What makes a nanobody better against farnesyl pyrophosphate synthase

The target is farnesyl pyrophosphate synthase from the stable fly, Stomoxys calcitrans, an enzyme that makes a building block for isoprenoids. The sequence used here may be only one domain of it.

Target sequence: MEMGRYFQVQDDYLDCFGDPKITGKIGTDIEENKCSWLAVECMNRANNEQKLTMLECYGKYDPKMIQRVKNLYKSLELPKLYTNYEEIIHTKIKRLISNQTSNDVPCNTLLLMLDNMYQRTH

The binder is a nanobody, a single antibody domain that usually grips its target through three loops, CDR1, CDR2 and CDR3. Residues are numbered sequentially along each chain, not by an antibody scheme.

Starting design: QVQLQESGGGLVQAGGSLRLSCAASGSIEHFYAIGWYRQAPGKEREFVAGINYYGGTEYADSVKGRFTISRDNDTVYLQMNSLKPEDTAVYYCAAEDYAVDYSDDGEIYWGQGTQVTVSS

This is the structural model for those sequences.
């Protein structure tokens, strides 16, 4: 389901760039070597030097290495990539919900869930 | 602003033990990874051990089995056992700042360092 994918992509984004006062948690995906959406998009866009940076720094508990990964994500404008993705997927899911003829979950419940997810970043 | 302060360094005989502490003064709500580094005279500063917010750890190969990093809220400890003369260095703690403003680069905060000297 598209909403499940949106939730996972958002969770991966917020792990690195979310405000802990809002998310209620501190992110650990970088040092725990997680195959996050951010890591995948970074590798898709990185040049050879940037790929070497990820190889050297990713999955390390060294604070300097963690910082270098975050700075690389910012330099590749991955926060902007997420914002663009969010607008596209939000619109797509809204259309899918509106076109439902029968469902185990009511349309207004799905639209409320979608709005709640969108508000986590706005 | 946040300041890191190391303590517990000193002179110890080879085979002995020391416990270093790193305490943060100020707000720490944005720090989630803390590490120990060391710098011997004439050498580059090198990573020794790191700990994340939830207690996951990593060690440099040269100290595995001898050093233990641990965390109690805002204080990070480095227990150093079976010390060797090669462990002689200034030890620094460092913390990665979780930057709330995504337009700014993150910062690494460093302590002033504490001397550890291991005599043969």
């Amino acid at each position: 389901m598209e909403m499940g994918r949106y939730f996972q992509v958002q969770d991966d984004y917020l792990d690195c760039f979310g405000d802990p006062k809002i998310t209620g948690k501190i992110g650990t995906d970088i040092e725990e070597n997680k195959c996050s959406w951010l890591a995948v998009e970074c590798m898709n866009r990185a040049n050879n030097e940037q790929k070497l940076t990820m190889l050297e720094c990713y999955g390390k508990y060294d604070p300097k290495m963690i910082q270098r990964v975050k700075n690389l994500y910012k330099s590749l404008e991955l926060p902007k990539l997420y914002t663009n993705y969010e607008e596209i997927i939000h619109t797509k899911i809204k259309r899918l919900i509106s076109n439902q003829t029968s469902n185990d979950v009511p349309c207004n419940t799905l639209l409320l869930m979608l709005d709640n997810m969108y508000q986590r970043t706005h | 602003q946040v300041q890191l302060q190391e303590s517990g360094g000193g002179l110890v005989q080879a085979g002995g033990s020391l416990r270093l502490s790193c305490a943060a003064s100020g707000s720490i709500e944005h720090f989630y990874a803390i590490g120990w580094y060391r710098q011997a005279p004439g050498k580059e500063r090198e990573f020794v051990a790191g700990i994340n917010y939830y207690g996951g750890t990593e060690y440099a190969d040269s100290v595995k089995g001898r050093f233990t990093i641990s965390r109690d809220n805002d204080t990070v400890y480095l227990q150093m056992n079976s010390l060797k003369p090669e462990d002689t260095a200034v030890y620094y703690c460092a913390a990665e700042d979780y930057a709330v403003d995504y337009s700014d680069d993150g910062e690494i905060y460093w302590g002033q360092g504490t001397q550890v000297t291991v005599s043969s």

Nothing here has been made or tested in a laboratory: the structures are models, and every effect on binding is a prediction.

The starting design sits across two helical stretches of the target and the loops beside them. In CDR2, the binder's N52 hydrogen-bonds to the target's E31, E58 hydrogen-bonds to the backbone of Y61, and Y53 and Y54 lie against I26. In CDR3, E96 forms a salt bridge with K70, Y98 and Y102 reach the stretch from C16 to P20, and I108 rests on P63, K64 and Q67. Framework residues Y37, F47 and W110 cover the target around Y61 to K64. Each trial below changes the best design so far, called the baseline.

Trial 1. Is Y32G/I34V/Y102L, two replacements in CDR1 and one in CDR3, likely to hurt the interaction with the target?
Result: No, it is predicted to help, and this variant becomes the baseline. Y32 loses its contacts with the target's I66 and K70, keeping only a faint touch on I26 as glycine, while position 34 hardly changes. Y102 gives up a hydrogen bond to the backbone of F17, but L102 rests on both F17 and P79. A plausible reason is that a greasy leucine suits this greasy patch, though the three replacements came together and none can be credited alone.

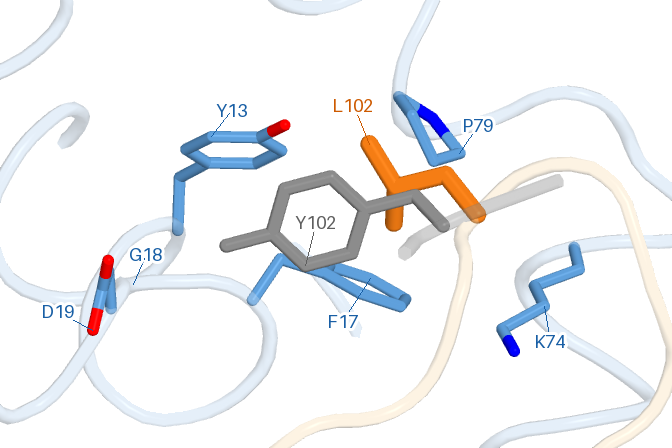
Close-up of Y102L, with the old side chain in gray, the new one in orange and target residues, including F17, K74 and P79, in blue. The close-ups each come from a single predicted structure, whose polar contacts are dashed; the text follows the consensus of the predictions, so the two can differ.

Trial 2. Would the binder bind better or worse after A94L, at the start of CDR3?
Result: Neither; binding is expected to be similar, and the baseline stays. A94 only grazes the target's P63, whereas L94 makes full contact with it. Elsewhere, Y37 loses its hydrogen bond to the backbone of K64, and W110 no longer rests on K64. The extra greasy contact is probably offset by these losses.

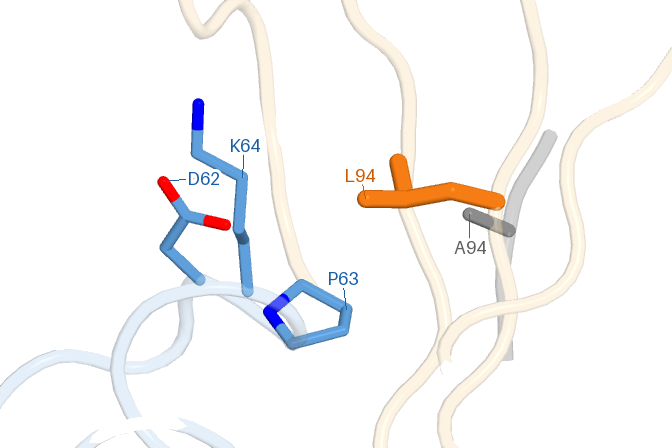
Close-up of A94L near target residues D62, P63 and K64.

Trial 3. Does the D105E variant, changed in CDR3, gain or lose affinity for the target?
Result: Neither; predicted affinity is unchanged, and the baseline stays. Both D105 and E105 lie against the target's N71. The replacement keeps the negative charge and adds only a little length, which likely explains the small effect.

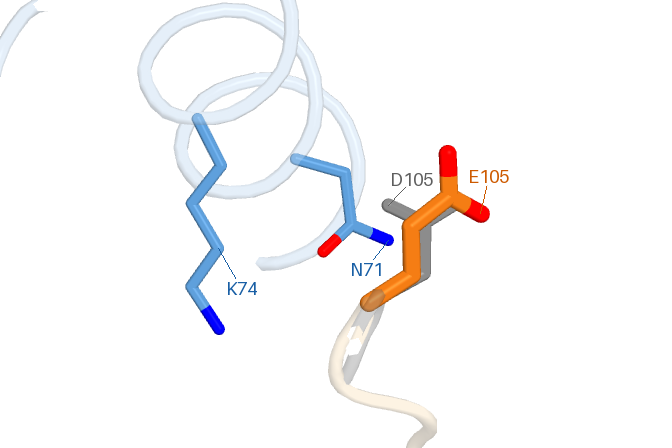
Close-up of D105E near target residues N71 and K74.

Trial 4. Does T57W/E58V/E107T, two replacements in CDR2 and one in CDR3, compromise binding?
Result: Yes, binding is predicted to be badly compromised, and the baseline stays. In the baseline, E58 rests on the target's K60 and Y61 and hydrogen-bonds to the backbone of Y61; T57 and E107 make only slight contact. The variant's modelled placement is too uncertain to read new contacts from. Valine cannot make the hydrogen bond that E58 makes, which may matter, but the trial does not separate this from the other two replacements.

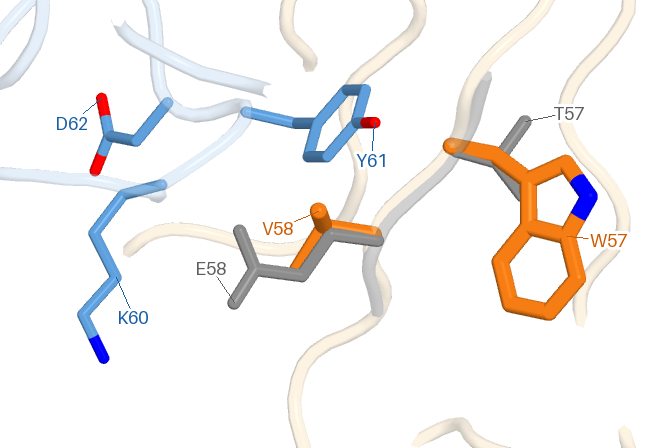
Close-up of E58V and T57W, with the variant laid onto the earlier design's pose, near target residues K60, Y61 and D62.

Trial 5. Is binding to the target preserved, improved or reduced following G35M/G50Y/V100F, with one replacement in each CDR?
Result: Reduced, by a large predicted margin, so the baseline is kept. G35 and G50 lie close to the target's P63 and Y61 with little real contact, and V100 has no steady partner. All three replacements add bulk, two of them where there was no side chain at all, so crowding is a likely cause. Which one does the harm is unclear, and the model does not settle on a reliable pose.

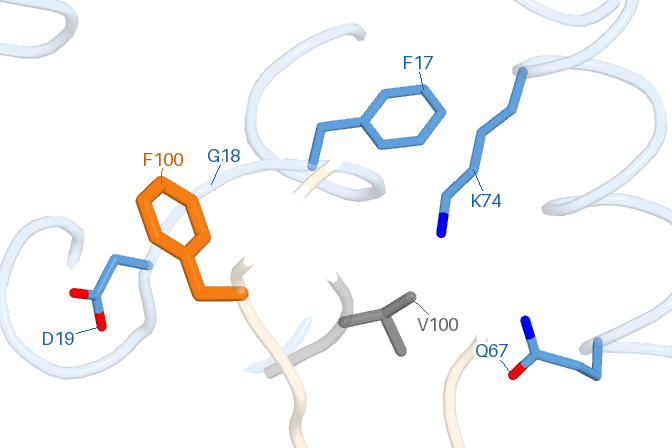
Close-up of V100F near target residues F17, G18, D19, Q67 and K74.

Trial 6. Should N52Y, in CDR2, be expected to boost binding?
Result: No, a steep decline is predicted, and the baseline stays. N52 hydrogen-bonds to the target's E31 and rests on E31 and Y61. Tyrosine is much larger than asparagine, and probably does not fit in the same space. With the complex modelled only loosely, its new contacts cannot be trusted.

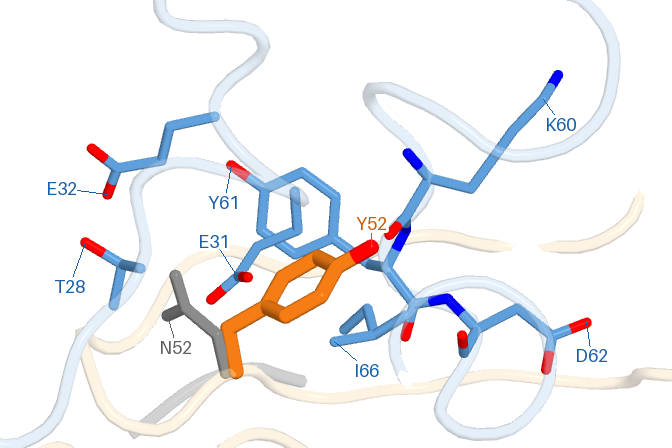
Close-up of N52Y, with the variant laid onto the earlier design's pose, near target residues E31, K60 and Y61.

Trial 7. Is E107D, in CDR3, likely to hurt the interaction with the target?
Result: No, the interaction is predicted to stay about the same, and the baseline stands. Before and after, residue 107 makes only a glancing contact with the target's Q67. The charge is kept and little was at stake, so a small effect is unsurprising.

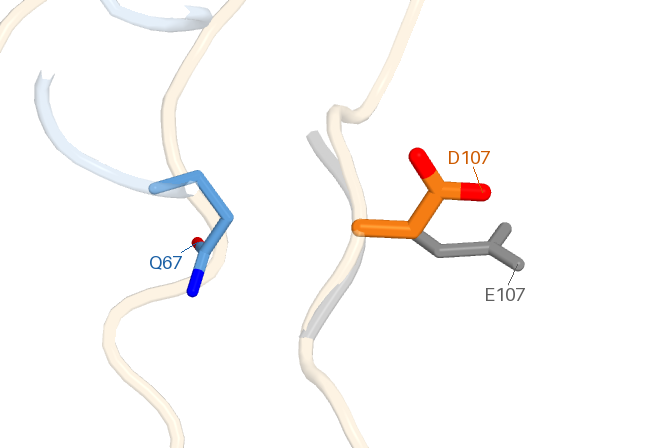
Close-up of E107D near target residue Q67.

Trial 8. Would the binder bind better or worse after Y98T, in CDR3?
Result: Better, according to the prediction, and this variant becomes the baseline. Y98 hydrogen-bonds to the backbone of the target's D15 and G27 and lies against P20, I26 and G27. T98 keeps only the contact with I26, while the neighboring V100 now reaches F17. The contacts alone do not explain the gain, since more are lost than won; the smaller side chain may let the loop settle more comfortably.

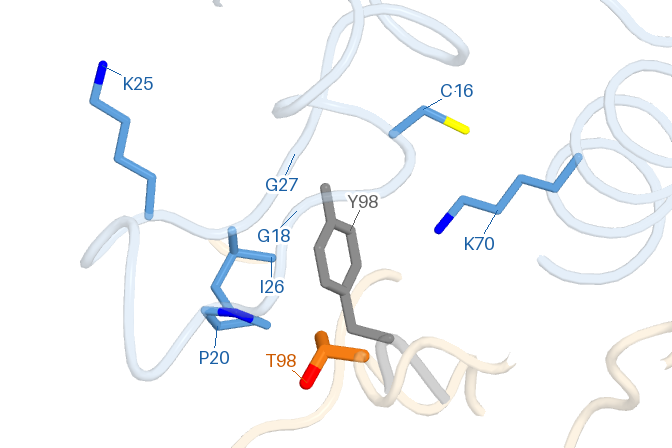
Close-up of Y98T near target residues C16, G18, P20, K25, I26, G27 and K70.

Trial 9. Does the Y53H/T57S/D105Y variant, with two replacements in CDR2 and one in CDR3, gain or lose affinity for the target?
Result: Neither; predicted affinity is about the same, and the baseline stays. H53 still rests on the target's I26, and S57 still just brushes Y61. Y105 keeps N71 and adds K74 and S75. The set as a whole appears tolerated, perhaps because each new side chain keeps some polar character, but small effects could be canceling out.

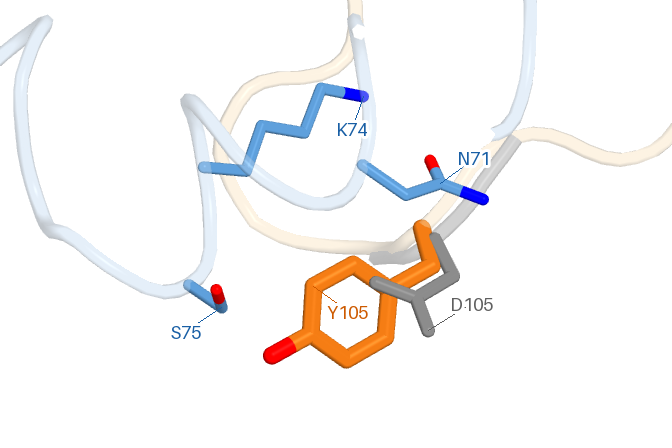
Close-up of D105Y near target residues N71, K74 and S75.

Trial 10. Does A33M/G35Y/D105Y, two replacements in CDR1 and one in CDR3, compromise binding?
Result: Yes, severely, by prediction, so the baseline does not change. A33 and G35 are small residues lying close to the target's P63, with A33 also near Y61 and I66. D105Y was tolerated within the previous set, so suspicion falls on the bulk added at 33 and 35, though the two are not separated. No dependable pose emerges for the variant.

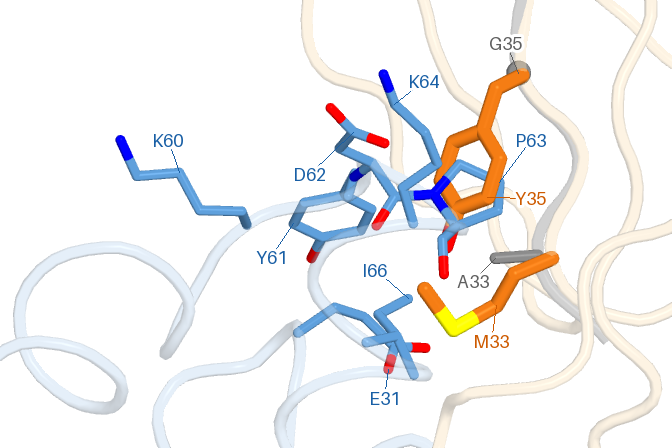
Close-up of A33M and G35Y, with the variant laid onto the earlier design's pose, near target residues Y61, P63 and I66.

Trial 11. Is binding to the target preserved, improved or reduced following Y54F/G56N/L102A, two replacements in CDR2 and one in CDR3?
Result: Reduced, by prediction, and the baseline stays. F54 lacks the hydroxyl of Y54, and both the hydrogen bond to the backbone of the target's I26 and the contact with I26 itself disappear. A102 is too short to keep F17 and touches only P79. N56 gains a hydrogen bond to E32, as does N52. These polar gains apparently do not repay the losses, but no single replacement can be blamed.

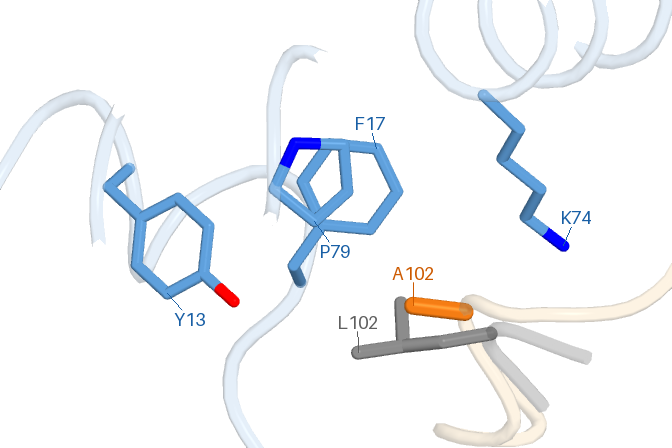
Close-up of L102A near target residues Y13, F17, K74 and P79.

Trial 12. Should E58W, in CDR2, be expected to boost binding?
Result: No, a large decline is predicted, and the baseline stays. E58 hydrogen-bonds to the backbone of the target's Y61 and rests on Y61. Tryptophan is far bulkier and has no carboxylate, which likely costs this contact. The modelled complex is again too unsure to show what W58 does, but here the replacement stands alone, so the predicted loss belongs to position 58.

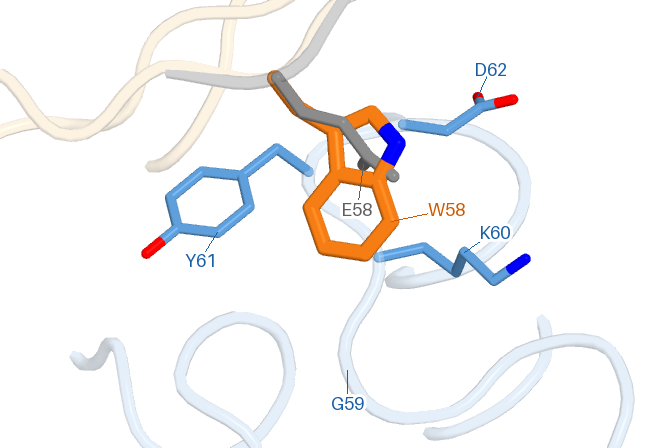
Close-up of E58W, with the variant laid onto the earlier design's pose, near target residues G59, K60, Y61 and D62.

Trial 13. Is I108Y, late in CDR3, likely to hurt the interaction with the target?
Result: Yes, it is predicted to weaken it, and the baseline stays. I108 rests on the target's P63, K64 and Q67; Y108 keeps K64 and Q67 but loses P63. Y37 also loses its hydrogen bond to the backbone of K64, while N52 gains one to E32. The larger ring probably fits less well beside P63 than the compact isoleucine.

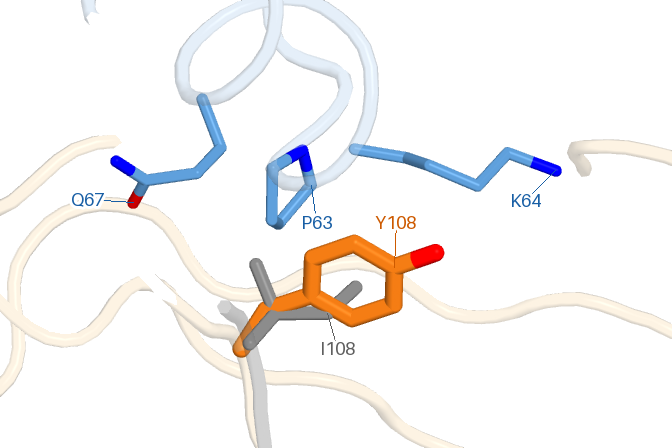
Close-up of I108Y near target residues P63, K64 and Q67.

Trial 14. Would the binder bind better or worse after D105V, in CDR3?
Result: Worse, by prediction, and the baseline stays. V105 touches more of the target than D105 did, adding K70 and K74 to N71, and D104 gains a salt bridge with K74. Yet V100 and L102 both lose F17. Valine is also the only purely greasy side chain tried at 105, and it probably suits these polar and charged neighbors poorly.

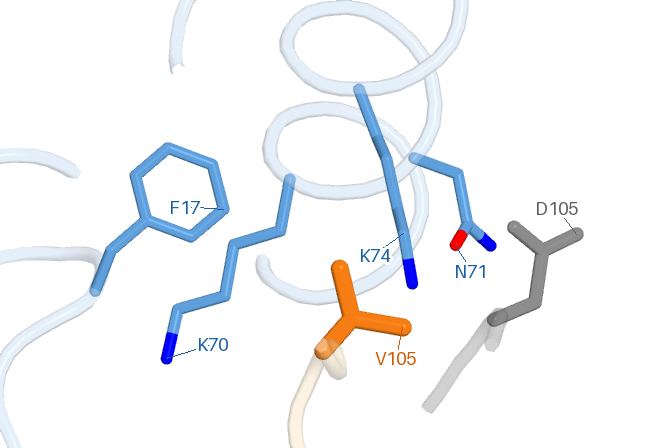
Close-up of D105V, with the old binder laid onto the new pose, near target residues F17, K70, N71 and K74.

Trial 15. Does the H30S variant, changed in CDR1, gain or lose affinity for the target?
Result: Neither; predicted affinity is about the same, and the baseline stays. Histidine and serine alike make only marginal contact with the target's I26, so there was probably little to lose.

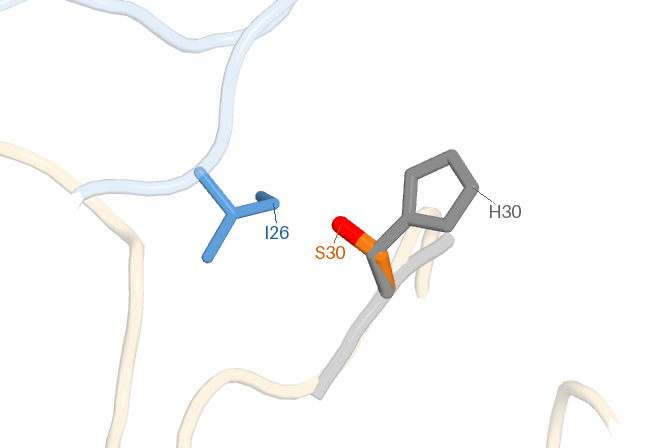
Close-up of H30S near target residue I26.

Trial 16. Does V100I, in CDR3, compromise binding?
Result: No, binding is predicted to stay intact, with no clear gain, so the baseline is kept. V100 rests on the target's F17; I100 does too, and adds G18 and D19. The two side chains are both greasy and close in size, which fits the small effect.

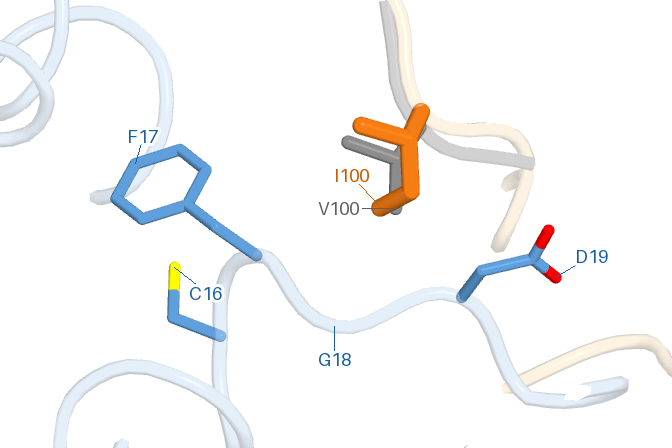
Close-up of V100I near target residues C16, F17, G18 and D19.

The best design is therefore the one from trial 8, which carries Y32G/I34V/Y102L and Y98T. It is predicted to bind far better than the starting design, and its interface is modelled with confidence.

Final design: QVQLQESGGGLVQAGGSLRLSCAASGSIEHFGAVGWYRQAPGKEREFVAGINYYGGTEYADSVKGRFTISRDNDTVYLQMNSLKPEDTAVYYCAAEDTAVDLSDDGEIYWGQGTQVTVSS

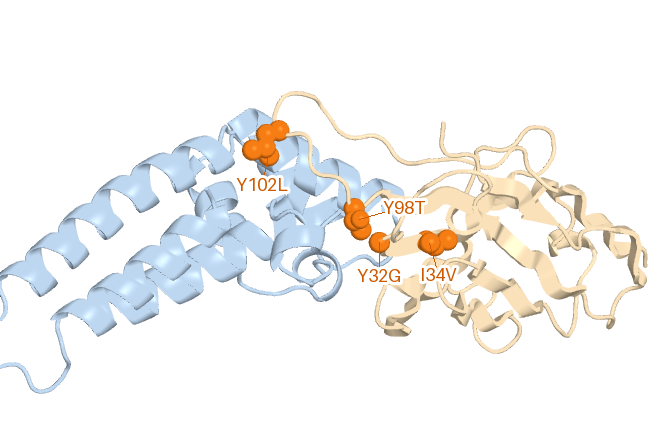
The whole final complex, with the target in pale blue, the binder in pale orange and the side chains that differ from the start shown as orange spheres.

What does this target want from a binder? The predictions favor keeping E58, whose side chain holds the backbone of Y61: tryptophan alone is costly there, and valine was part of another costly set. They also favor N52 facing E31, where tyrosine is costly. At 108, compact isoleucine beside P63 and K64 is preferred to tyrosine.

Around F17 and P79, a leucine at 102 looks suitable, since it arrived in an improved set and its loss to alanine came in a weaker one, though neither trial isolates it. At 98, threonine is favored over tyrosine. At 105, beside N71 and K74, an acid serves well and tyrosine was tolerated within a set, but valine is best avoided.

Bulk is the main hazard where CDR1 and CDR2 lie close to the target: the sets that enlarged 33, 35 or 50 all fared badly, although no one position is proven responsible. Conservative changes at 30, 100 and 107, and even leucine at 94, make little predicted difference. E96, paired with K70, along with Y37 and F47 around D62, also belongs to the final interface, but these were never varied, so their importance is inferred from contacts alone.